Interviewer: A phenylalanine sits at the very end of the target sequence, in the site contacted by a 66-residue minibinder. The target is the ascorbate-specific PTS system EIIA component from Bacillota, or possibly one domain of it.

The target sequence: MASVLQKIVERGHYKFVDSVSSWQEAVKLSTESLVKTGYVDEDYYKQIVSCIEEYGPYVVFDHYVAMPHSQEDASGVHKTSVGFMRVKEDVDFGVDEDGERKVARLFFTLASCNPDEHTDNIASLMGIFTNEPLLDALMEAETPEDILAAEEKYPCEEDF

The starting binder: SSRRALRKLKILAKHFPPTGPGSIVQLVARHWRGLTSEDKAELLDALVRRFPDSADEIRARLAAAD

The predicted pose of the binder on its target:
């Protein structure tokens, strides 16, 4: 069974950038590979941005990783997938309700229209997000081949 | 381990908007039977705090997972 990272590479759902002008732009760019492949509509990112603006930077985990998503049943999703984006420079989401600064360089953007596949993707991503050596290697990735090499060098434990 | 799963599930719950539990409760339900009674209580408290308007739904779905 192909991993989430293998599917990202196989489907062309990746992007590598040096920097972005804002976290809103980061979220928009993080959906671009999904737009280009017909998985989501061009304006899908707006639902994610609005949700973050309303509820704070809930998308940001520890260790420089974010998982952009909105409420389930978001409009404009035609196929379920995860998009990957690596940004070389920090993307600042501001502070959360506890006063913690939220910063990311890795973006795993969710698109969902199949609840079971979506739940499977989230479970797999938690394995990735708790694998700090893998996250460090992904932050240095320049090509899709680098993504697969990172996974081979730092394989995830089982999801839970 | 049950403690590792509990930690991951508590982390995950904080990273969704508070409007509804959606796929989080499905994922929690998959691991529910493997948690100790103390860990179940801790996780349920975290979920109800994050999704206060869905407390009865969450309790019902997790009771069904036992």

How does the binder meet that residue?

Designer: It surrounds the target's F160 with K8 and L9 from helix 1, and L27 and H31 from helix 2. Helix 1 also lies against the target's F61, I122 and M126, while the binder's connecting loop reaches Y55 and H69. These structures, like every effect on binding I describe, come from calculation, not experiment.

Interviewer: Each mutant is compared with the parent sequence, the best design so far. What does L9R do to the binder?

Designer: Predicted affinity decreases sharply. L9 rests against the target's F160, and with arginine there, no reliable binding arrangement emerges. A charge probably suits this hydrophobic contact poorly.

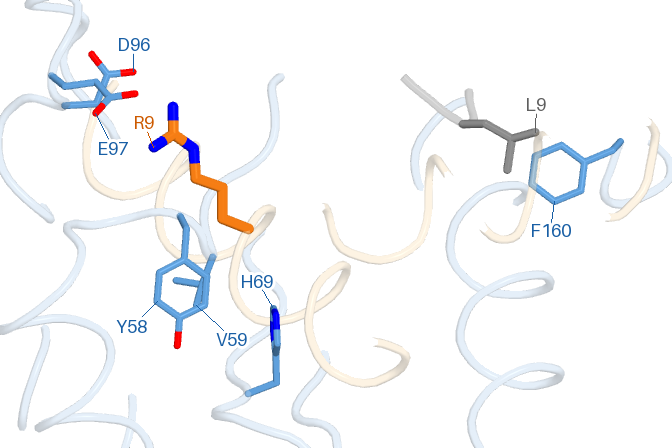
L9R overlaid on the earlier pose near target F160, with the old side chain gray, the new one orange and target residues blue. Only one of the repeated predictions is pictured each time, with dashes for its possible hydrogen bonds; a bond that most other predictions lack is treated as absent in the text.

Interviewer: And L12R, a turn further along helix 1?

Designer: It is expected to be a much weaker binder. Leucine touches the target's I122 and M126. Arginine keeps M126 and reaches F61 but loses I122, and the binder's K8, I11 and T19 also lose contacts. The likely cost is placing a charge among nonpolar side chains.

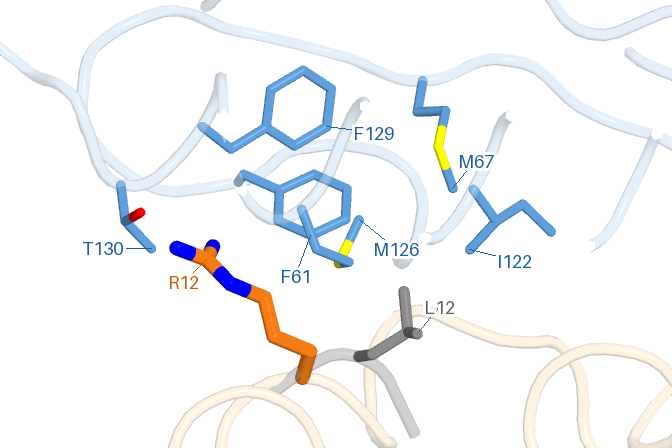
L12R with target F61, I122 and M126.

Interviewer: What about H15F+S23E?

Designer: That mutant scores far below the parent sequence. H15, in helix 1, hydrogen-bonds to the backbone of target Y58 and V60. Phenylalanine cannot, although it finds new nonpolar neighbours, including F129. In helix 2, glutamate trades serine's side-chain bond to target E72 for one to H118. The replacements' effects cannot be separated.

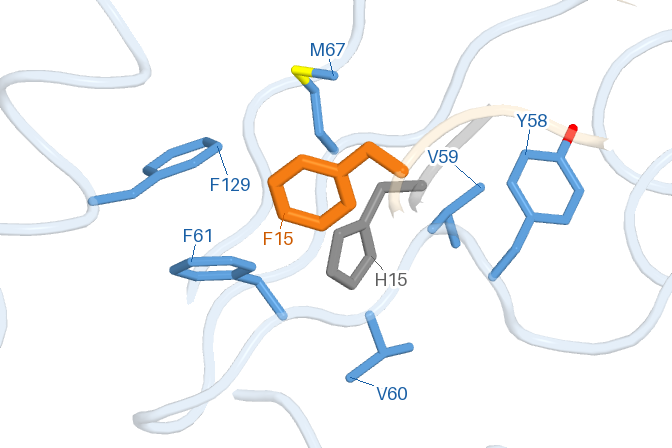
H15F with target Y58, V60, F61 and F129.

Interviewer: How does H15W+S23A compare?

Designer: Predicted affinity is much lower. Tryptophan lies against the target's F61, L125, M126 and F129, but the hydrogen bonds at position 15 vanish. Alanine holds target E72 only through its backbone, and the binder's R4 loses its salt bridge to target E157. Extra hydrophobic contact apparently fails to compensate.

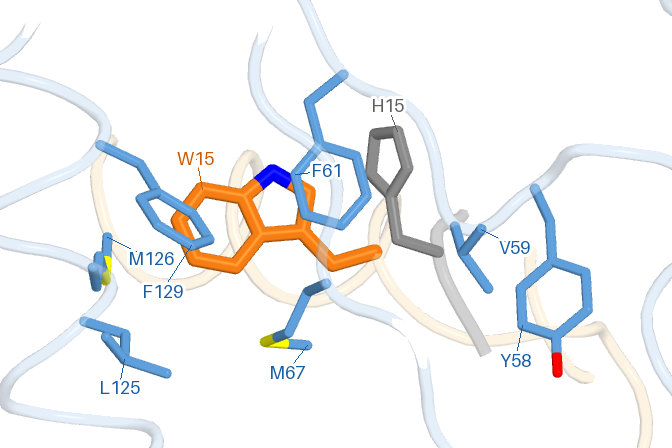
H15W with target F61, L125, M126 and F129.

Interviewer: What happens with R30A in helix 2?

Designer: It is predicted to be tolerated, with essentially no change. Arginine touches the target's T119 and forms a salt bridge with D120, and alanine does neither. That charge pair seems dispensable, perhaps because water competes for it.

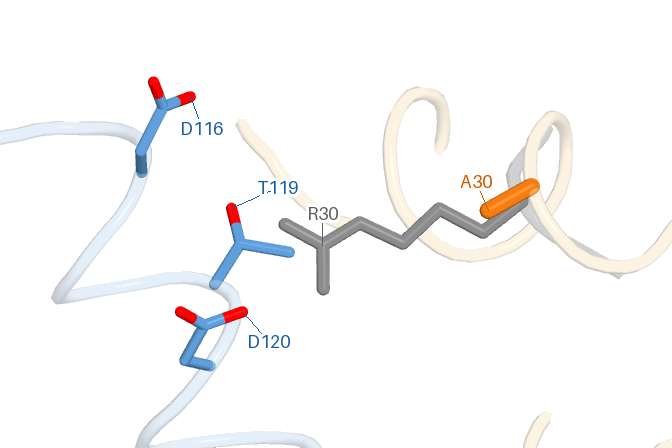
R30A with target T119 and D120.

Interviewer: And A5I+H15W, both in helix 1?

Designer: The pair is predicted to be severely damaging. A5 only grazes the target's F160, and isoleucine makes no lasting contact. Tryptophan reaches target M67, M126 and F129 but lacks histidine's bonds to the Y58 and V60 backbone. That recurring loss is suggestive, though A5I may contribute.

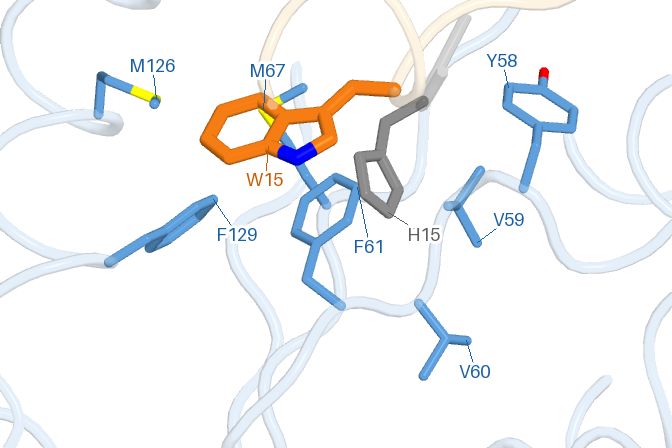
H15W with target V60, M67, M126 and F129.

Interviewer: What does V25L do?

Designer: Predicted affinity increases, and this mutant becomes the parent sequence. Neither residue at this helix 2 position makes sustained contact with the target, though the binder's L12 gains a contact with target F61. Leucine generally favors helices more than valine and might steady the fold, but the contacts don't establish a cause.

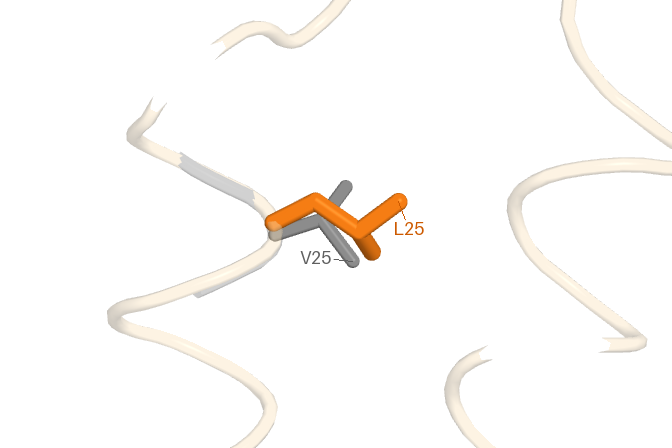
V25L, with no target residue near enough to draw.

Interviewer: With L25 in place, what about F16W in the loop?

Designer: Predicted affinity stays about the same. Tryptophan sits against the target's M67, H69 and I122, just as phenylalanine does, while contacts elsewhere come and go. There seems to be room for a larger ring but no reward for it.

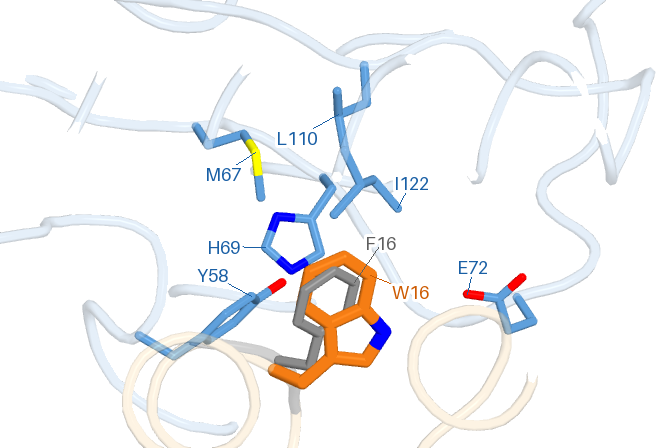
F16W with target M67, H69 and I122.

Interviewer: How does L9E+L12P fare?

Designer: It scores far below the parent sequence. Position 9 loses the target's F160, position 12 loses F61, I122 and M126, and the binder adopts a different pose. Glutamate brings charge to a nonpolar contact and proline tends to disrupt helices, so either could be responsible.

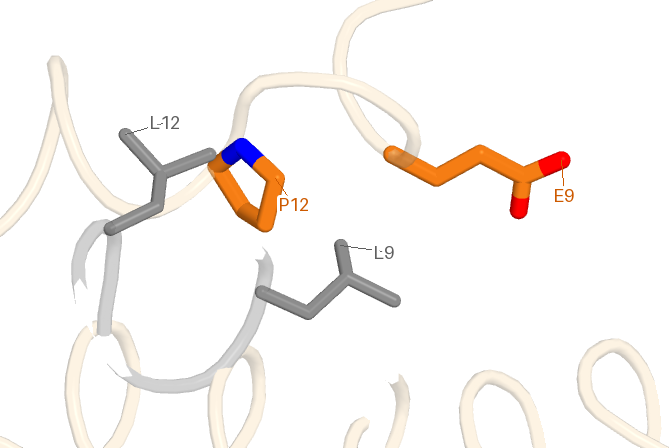
L9E+L12P, with the old binder overlaid on the new pose and no target residue near enough to draw.

Interviewer: And Q26K, in helix 2?

Designer: The replacement is predicted to be tolerated, without a clear gain. Glutamine hydrogen-bonds to the target's D116 and T119. Lysine forms a salt bridge with D116 and still leans on T119, which looks like an even exchange.

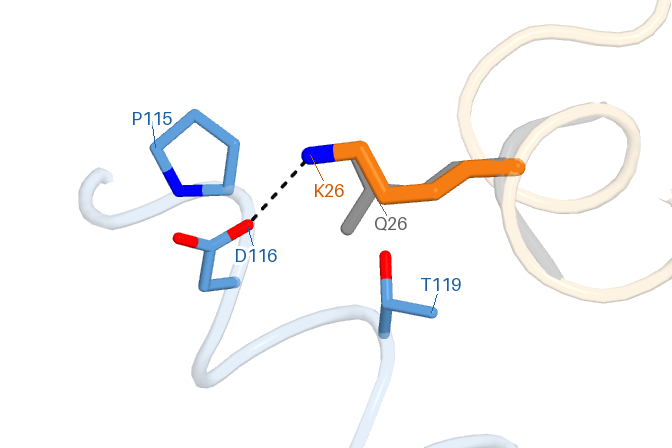
Q26K with target D116 and T119.

Interviewer: What comes of H15W+Q26D?

Designer: Predicted affinity decreases steeply. Tryptophan gives up histidine's hydrogen bonds to target V60 and H69, and the binder's I11 and L12 lose target F61. Aspartate merely brushes target T119 and drops the bond to D116, whose negative charge may repel it. Both replacements could matter.

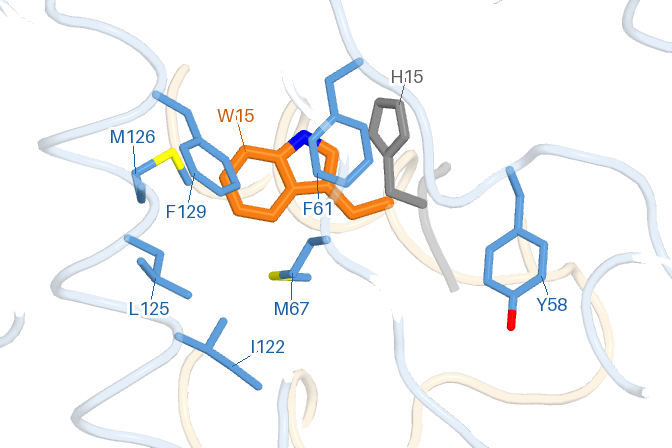
H15W with target F61, M67, M126 and F129.

Interviewer: What about S23Y alone?

Designer: It scores about level with the parent sequence. Serine's hydrogen bonds to the target's E72 give way to a ring lying against E72, P115 and H118. Serine thus appears replaceable, which casts more suspicion on position 15 in the earlier pairs, although those had different residues at 23.

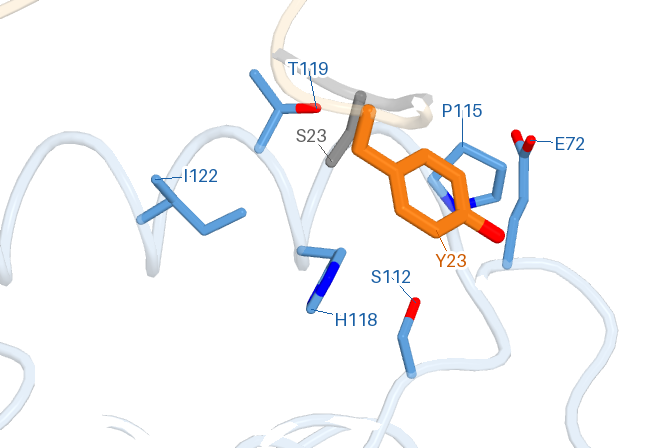
S23Y with target E72, P115 and H118.

Interviewer: And L12T?

Designer: This is expected to be a weaker binder. Leucine spans the target's F61, I122 and M126, whereas the shorter, more polar threonine reaches only M126. Taken with L12R, this suggests a need for both reach and hydrophobicity.

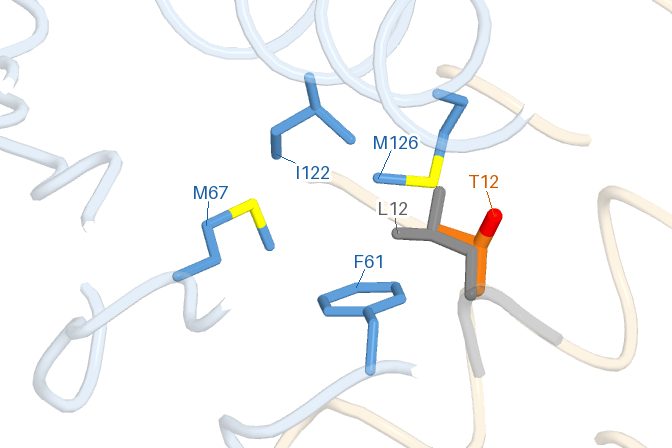
L12T with target F61, I122 and M126.

Interviewer: What does F16M change?

Designer: Predicted affinity is essentially unchanged. Methionine retains the target's H69 but loses M67 and I122. Those contacts may contribute little, and an aromatic ring does not appear necessary here.

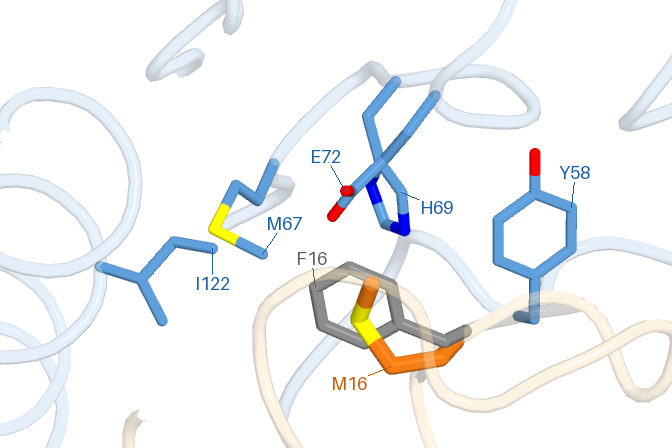
F16M with target M67, H69 and I122.

Interviewer: How about K8R+V28A?

Designer: The combination is predicted to be advantageous and becomes the parent sequence. Lysine touches the target's F160 and hydrogen-bonds to the D159 backbone. Arginine keeps F160, adds M126 and bonds to T130 instead, while the binder's R4 gains bonds to the D159 and F160 backbone. Position 28, in helix 2, has no persistent target contact either way. Arginine's longer reach is a plausible explanation, but neither replacement appears alone.

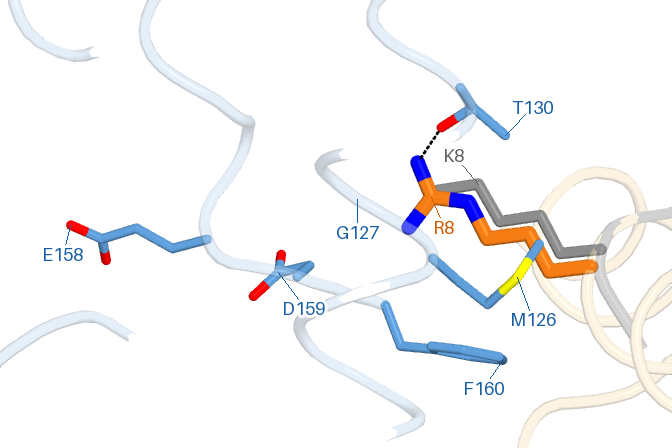
K8R with target M126, T130, D159 and F160.

Interviewer: And L9N on that background?

Designer: Predicted affinity is lower. Asparagine loses leucine's contact with the target's F160, and the binder's R4 and L27 let go of that residue too, despite new helix 2 contacts with target T119 and I122. Leucine may help hold the target's terminal ring in place.

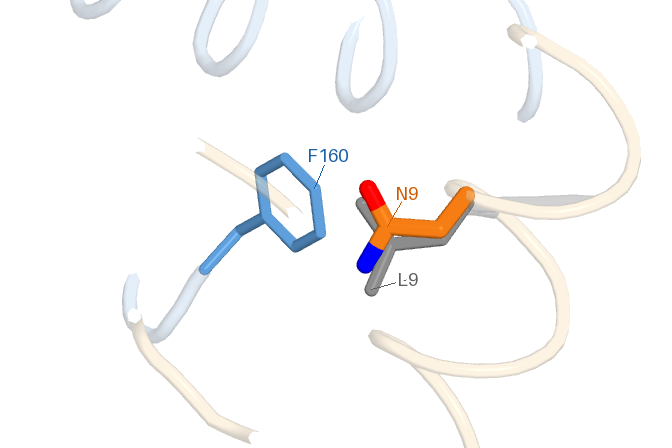
L9N with target F160.

Interviewer: Which design is best overall?

Designer: The one carrying K8R+V25L+V28A. Its predicted affinity is much higher than the starting binder's, and its interface is modelled with confidence.

Its sequence: SSRRALRRLKILAKHFPPTGPGSILQLAARHWRGLTSEDKAELLDALVRRFPDSADEIRARLAAAD

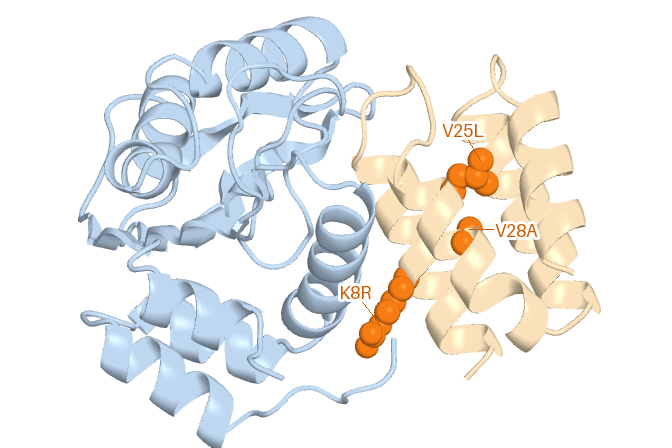
The final complex, with the target pale blue, the binder pale orange and side chains that differ from the start as orange spheres.

Interviewer: So what does this target want from a binder?

Designer: The predictions favor a hydrophobic face on helix 1, with L9 against the target's F160 and L12 against I122 and M126. They also favor H15, whose polar ring can bond to the target backbone around V60, although it is only ever replaced alongside another residue. At the target's tail, they favor the arrangement with the binder's R4 and R8, the latter accompanied by A28. Away from the interface, they prefer leucine to valine at 25.

Binder positions 16, 23, 26 and 30 look more permissive, each accepting a replacement with no predicted gain or loss. The loop's P17, P18 and T19 against target Y55 are untested, as are I11, L27 and H31. The predictions argue against charged or small polar residues at 9 and 12, and against trading the hydrogen bonds of H15 for a bulkier, more hydrophobic ring.